Mutating a nanobody against serine acetyltransferase

The target is serine acetyltransferase from the Terrabacteria group: MKLFGAEIPTSVPVGEGFELAHGGFGVVVHSKSQIGKRVKIYPGVTLGRADIYRPASESRFEGIVIEDDVILAPGAKVLCKEGVLMVRRGTVVGANAVLLESTGENEIWAGMPARCVGKRE

The starting nanobody, numbered sequentially along its chain, is: QVQLQESGGGLVQAGGSLRLSCAASGIIIKDYVMAWYRQTPGKQRERIAIIFRDGSTFYVDSVKGRFTISRDDAKNTMYLQMNSLIPEDTAVYYCNLDTGKRGPGEEFWGRGTQVTVSS

Every structure and outcome here is a computed prediction, unconfirmed by experiment.

Q: What is the verdict on F58L+K101R in the nanobody?

A: Strongly detrimental, by prediction. The binder's CDR2 residue Phe58 rests against target Pro13, Gln34, Ile35 and Val65, while its CDR3 residue Lys101 only grazes target Ser57. The variant cannot be placed reliably on the target. Leucine may cover this largely nonpolar patch less well than a ring, though either mutation could be responsible. The starting design remains the current lead.

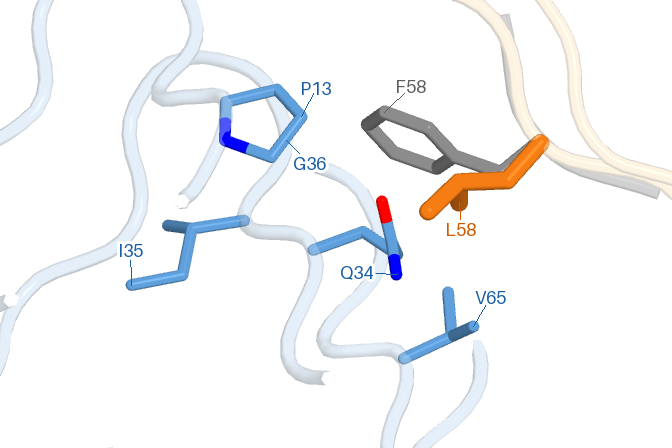
F58L is overlaid on the earlier pose near target Pro13, Gln34 and Val65, with the old side chain gray, the new one orange and target residues blue. Only one of the repeated predictions is pictured each time, with dashes for its possible hydrogen bonds; the text follows the consensus of the predictions, so the two can differ.

Q: R53N+R102K would impair recognition of the target. True?

A: True, predicted recognition is badly impaired. In CDR2, Arg53 meets target Glu62 through a salt bridge, packing and a backbone hydrogen bond; in CDR3, Arg102 leans on target Ala56. Asparagine cannot keep that salt bridge, but with paired mutations and no dependable complex, the cause stays open.

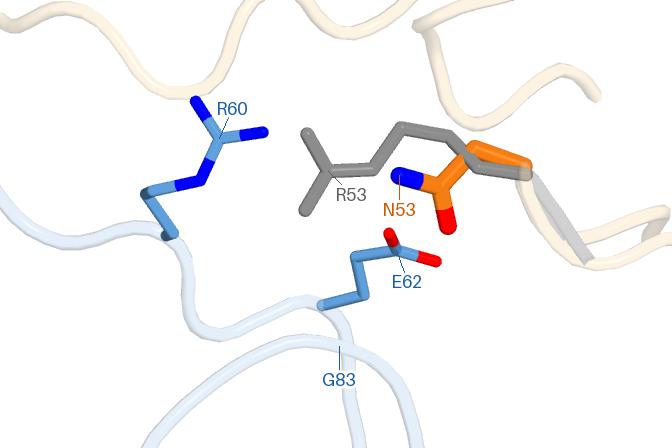
R53N is overlaid on the earlier pose beside target Arg60 and Glu62.

Q: Should V33Y+R53V go into the affinity-maturation round?

A: No; it is predicted to undermine binding severely. Binder Val33, in CDR1, and Arg53 both touch target Glu62, and the variant finds no convincing position. Tyrosine may crowd the glutamate, or valine at 53 may leave it short of a polar partner.

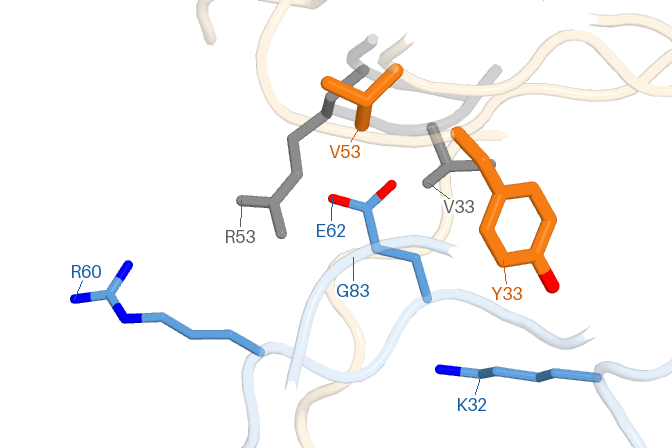
V33Y+R53V is shown with target Lys32, Arg60 and Glu62.

Q: Is binding better after R53N+F58S, or not?

A: Not. It is predicted to be far worse, with no trustworthy arrangement. The binder gives up both the charge facing target Glu62 and the ring covering target Pro13 and Val65. Small, polar serine is probably a poor substitute for that ring.

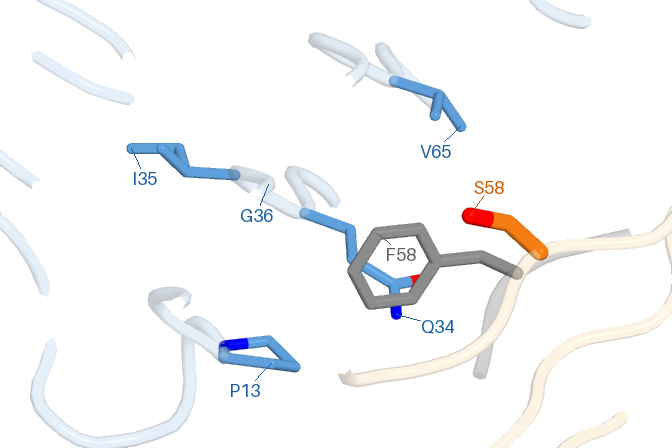
F58S is shown with target Pro13, Gln34 and Val65.

Q: What verdict would you give R53Q for binding the target?

A: Unfavourable; modelled binding drops sharply, and the complex becomes uncertain. This single mutation shows that binder position 53 matters in itself. Glutamine is polar, but it apparently cannot replace what arginine offers target Glu62.

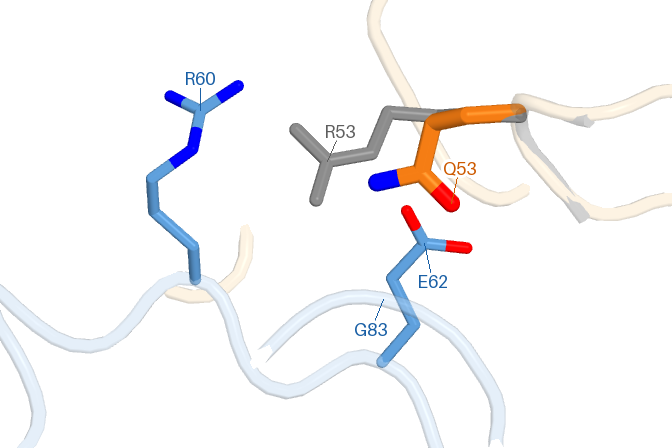
R53Q is overlaid on the earlier pose beside target Arg60 and Glu62.

Q: Does the S56L+T57I variant hold on to the target more tightly?

A: Seemingly not; its predicted grip loosens greatly. In CDR2, Ser56 lies against target Met86 and Thr57 just brushes it. Greasier side chains might seem suited to methionine, yet no reliable complex forms, and the contacts do not explain why.

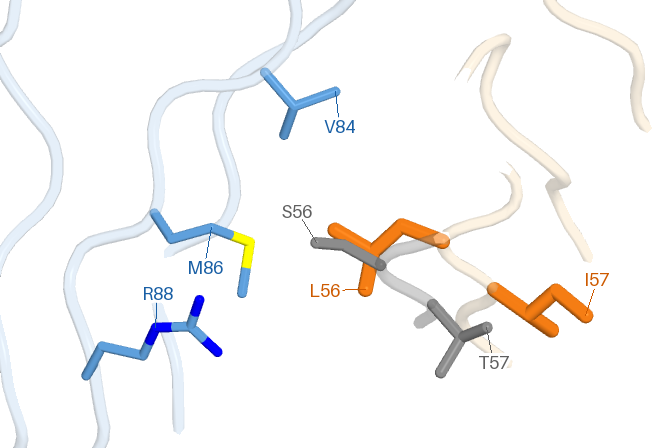
S56L+T57I is shown with target Val84, Met86 and Arg88.

Q: What is the verdict on R53T?

A: Beneficial, by prediction. Binder Thr53 loses the salt bridge to target Glu62 but keeps the packing and backbone hydrogen bond, and adds a hydrogen bond to that glutamate. The positive charge close to target Arg60 also goes. Since glutamine removes that charge too and fares badly, the gain probably depends on how threonine's short, hydroxyl-bearing side chain fits. This variant becomes the current lead, and R53T is carried forward.

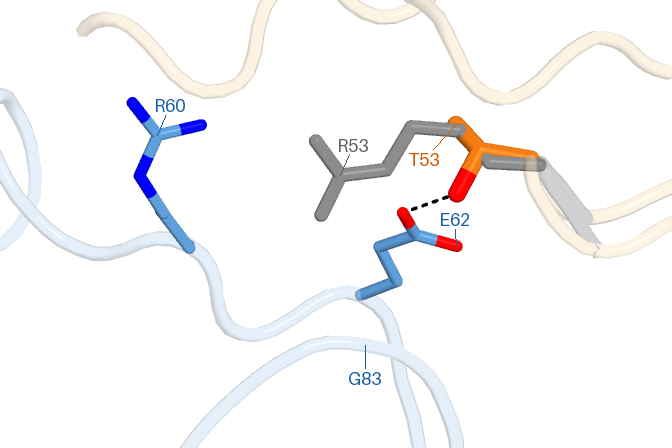
R53T is shown with target Arg60, Glu62 and Gly83.

Q: F58W would impair recognition of the target. True?

A: Not true; predicted recognition stays about steady. Binder Trp58 keeps target Pro13, Gln34 and Val65 but lets go of Ile35 and Gly36. The binder's framework Arg47 gains hydrogen bonds to the backbone of target Ser11 and Ser33, and its Ile50 reaches target Gln34. Meanwhile, binder Ser56 and Asp61 lose touch with target Met86 and Gly15, respectively. Gains and losses appear to cancel, and the current lead keeps Phe58.

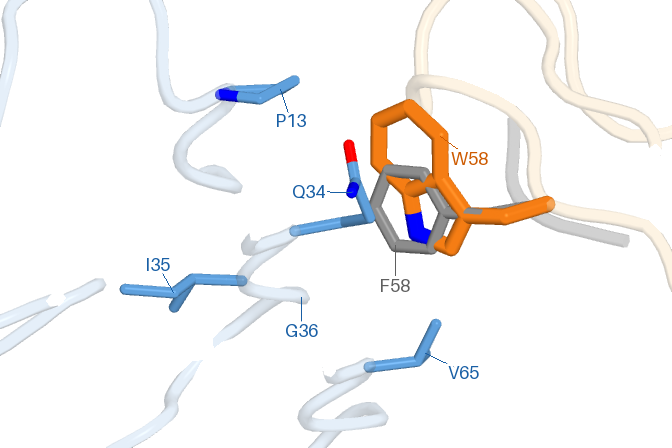
F58W is shown with target Pro13, Gln34, Ile35, Gly36 and Val65.

Q: Should T57G+F58L go into the affinity-maturation round?

A: No; computed binding suffers heavily, leaving no credible placement. Binder Thr57 only skims target Met86, but glycine could loosen CDR2, while leucine again removes the ring over target Pro13 and Gln34.

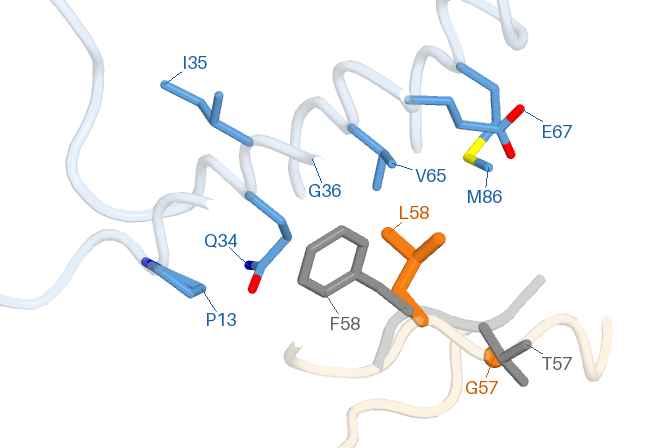
T57G+F58L is overlaid on the earlier pose near target Pro13, Gln34, Val65 and Met86.

Q: Is binding better after F52L+G100S, or not?

A: Not. It is much worse in the prediction, and the binder's position is unresolved. CDR2's Phe52 nestles against target Glu62, Val65 and Val84, while CDR3's Gly100 sits at the fringe of target Lys32, Ala56 and Ser57. Either lost aromatic surface or lost glycine flexibility could account for the drop.

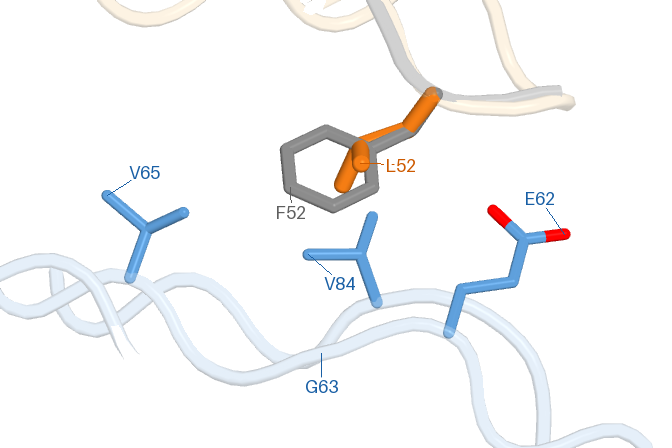
F52L is overlaid on the earlier pose near target Glu62, Val65 and Val84.

Q: What verdict would you give D98V for binding the target?

A: Unfavourable; predicted binding falls steeply. Asp98 in CDR3 forms a salt bridge with target Lys32, which uncharged valine cannot make. No dependable complex remains, suggesting that this charge pair is an important anchor.

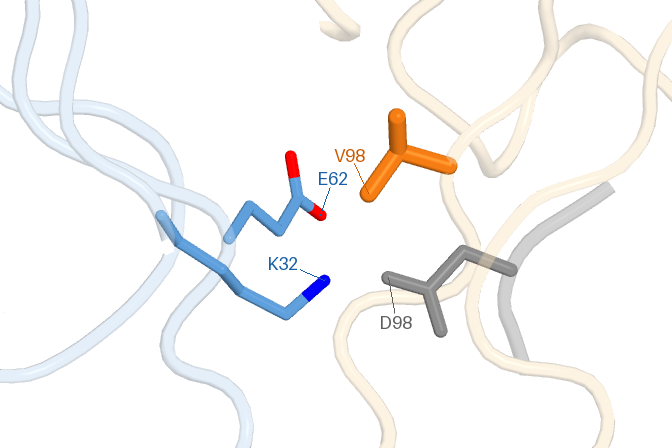
D98V is shown with target Lys32 and Glu62.

Q: Does the D54Y variant hold on to the target more tightly?

A: Seemingly not; its modelled grip is far looser, with no settled orientation. Binder Asp54 makes only glancing contact with target Val84, so the contacts explain little. The aspartate may instead help shape the CDR2 turn.

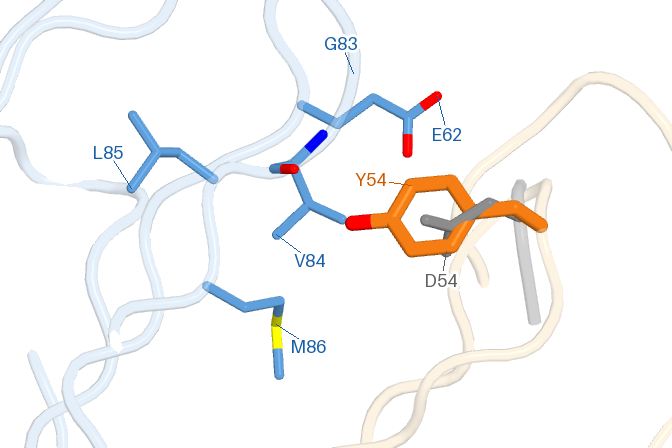
D54Y is overlaid on the earlier pose near target Gly83, Val84 and Met86.

Q: What is the verdict on D54N+F58L?

A: Highly detrimental, as computed, and the complex is again in doubt. Asparagine keeps the size of binder Asp54 but drops its charge, while leucine replaces the ring over target Pro13 and Val65. Every variant containing F58L has fared badly, although each carries another mutation that could be to blame.

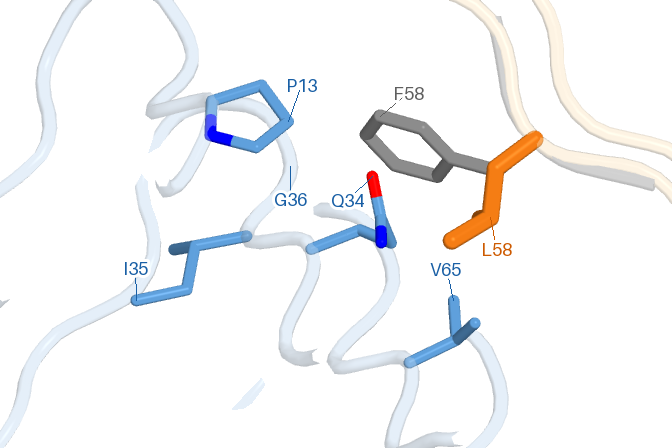
F58L is overlaid on the earlier pose near target Pro13, Gln34 and Val65.

Q: V33Y+R102K would impair recognition of the target. True?

A: True, recognition is expected to suffer greatly. Binder Val33 touches target Glu62 and binder Arg102 touches target Ala56, but the variant is too uncertain to show new contacts. Tyrosine may fit poorly, or lysine may lack arginine's flat packing surface.

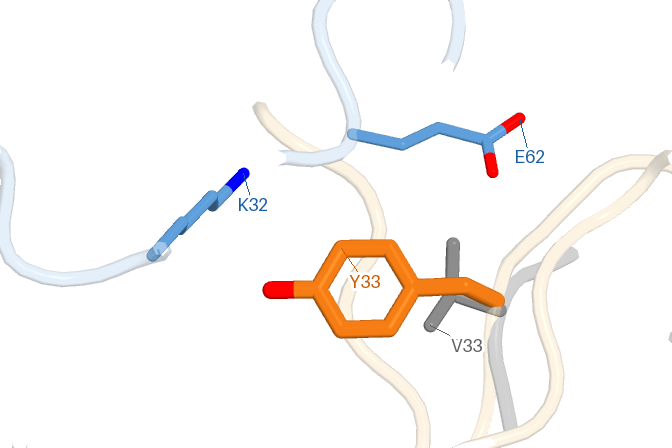
V33Y is shown with target Lys32 and Glu62.

Q: Should F52P go into the affinity-maturation round?

A: No; it drastically undermines predicted binding, and no clear binding mode survives. Proline removes the binder's ring from target Glu62, Val65 and Val84, and may also distort the CDR2 backbone. Together with the F52L+G100S result, this suggests that the site prefers an aromatic residue.

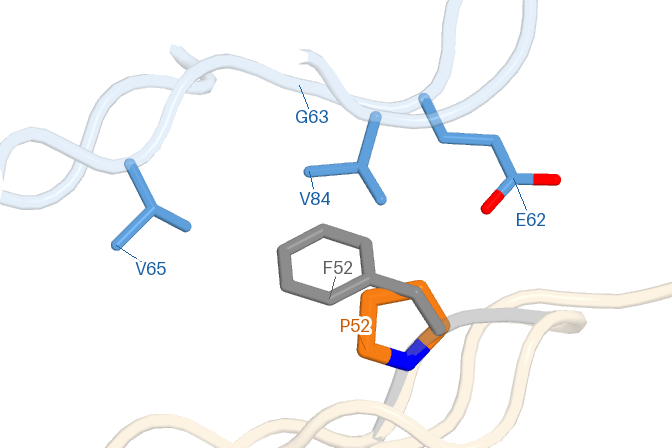
F52P is overlaid on the earlier pose near target Glu62, Val65 and Val84.

Q: Is binding better after S56R, or not?

A: Not better; predicted binding is essentially unchanged. Binder Arg56 still lies against target Met86 and adds a hydrogen bond to the backbone of target Val84. Elsewhere, binder Arg47 bonds to the backbone of target Ser11, and binder Val60 gains contact with target Pro13. Repulsion between the new arginine and target Arg88 may offset these gains. The current lead keeps Ser56.

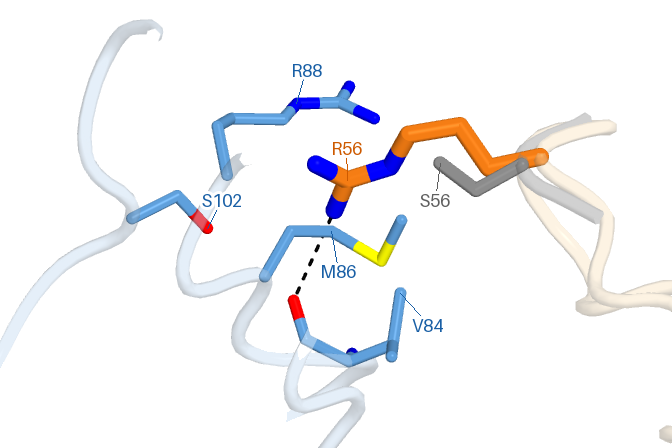
S56R is shown with target Val84, Met86 and Arg88.

Q: What verdict would you give F58I+G100S for binding the target?

A: Unfavourable; computed binding goes far down, without a reliable fit. Branched isoleucine probably cannot lie across target Pro13 and Gln34 as a flat ring does. However, G100S has now appeared in two poor variants and may contribute by restricting CDR3.

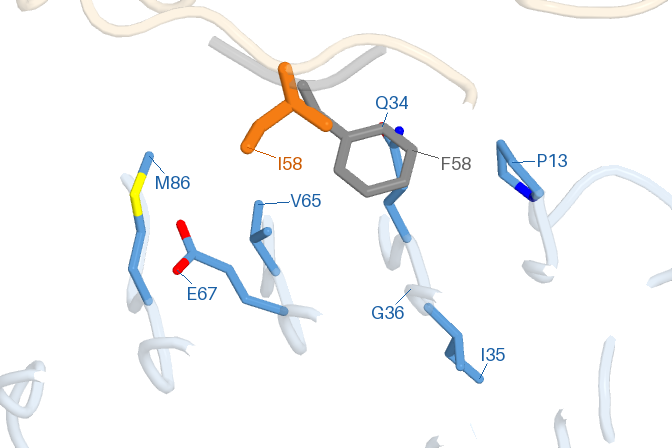
F58I is shown with target Pro13, Gln34 and Val65.

Q: Does the V33R+F58W variant hold on to the target more tightly?

A: Seemingly yes, and by a large predicted margin. Where binder Val33 only touches target Glu62, Arg33 lies along both Lys32 and Glu62 and hydrogen bonds to their backbones. Binder Trp58 covers just Pro13 and Gln34 of the target patch under Phe58. Binder Arg47 gains hydrogen bonds to the backbone of target Ser31 and Ser33, and binder Ile50 meets target Gln34. In exchange, binder Ser56 leaves target Met86, and binder Asp61 loses target Gly15 and its bond to the Glu16 backbone.

F58W alone is neutral, so the gain likely comes from V33R, by itself or in concert with tryptophan. Arginine's long, flexible chain may reach backbone oxygens that valine and rigid tyrosine cannot. Both mutations are kept.

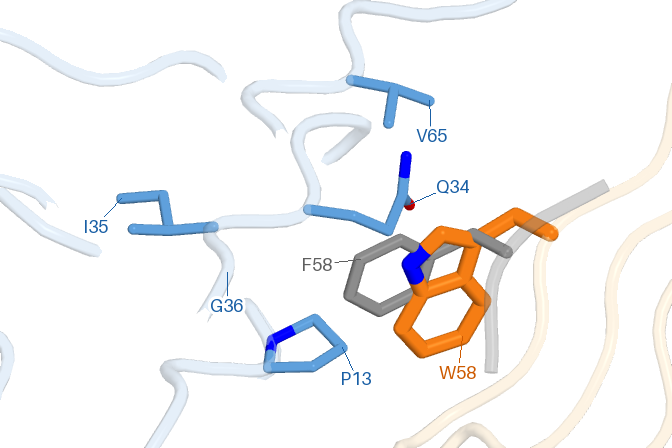
F58W is shown with target Pro13, Gln34 and Val65.

The best design overall is V33R+R53T+F58W, predicted to bind far better than the start, with a confidently modelled interface: QVQLQESGGGLVQAGGSLRLSCAASGIIIKDYRMAWYRQTPGKQRERIAIIFTDGSTWYVDSVKGRFTISRDDAKNTMYLQMNSLIPEDTAVYYCNLDTGKRGPGEEFWGRGTQVTVSS

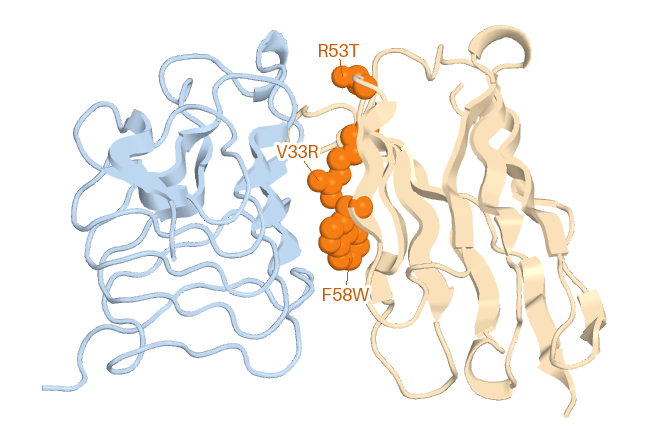
The whole final complex is shown with the target pale blue, the binder pale orange and the side chains changed by V33R+R53T+F58W as orange spheres.

For this target, the predictions favour a binder that surrounds target Lys32 and Glu62 with well-placed polar groups: arginine at 33 to reach their backbones, threonine at 53 to hydrogen bond with the glutamate, and aspartate at 98 to pair with the lysine. They also favour aromatic rings in CDR2, with phenylalanine at 52 against target Glu62, Val65, Val84 and Met86, and tryptophan or phenylalanine at 58 over target Pro13 and Gln34. The binder's framework supports these contacts, notably through hydrogen bonds from Arg47 to target Ser31, Ser33 and Gln34.

The clearest things to avoid in the binder, each predicted to be harmful alone, are proline at 52, glutamine at 53, tyrosine at 54 and valine at 98. Nonaromatic residues at 58, tyrosine at 33 and greasy replacements at 56 and 57 also look unfavourable, though that evidence comes only from paired mutations. Extra contacts need not raise predicted binding, as arginine at 56 shows beside the like charge of target Arg88.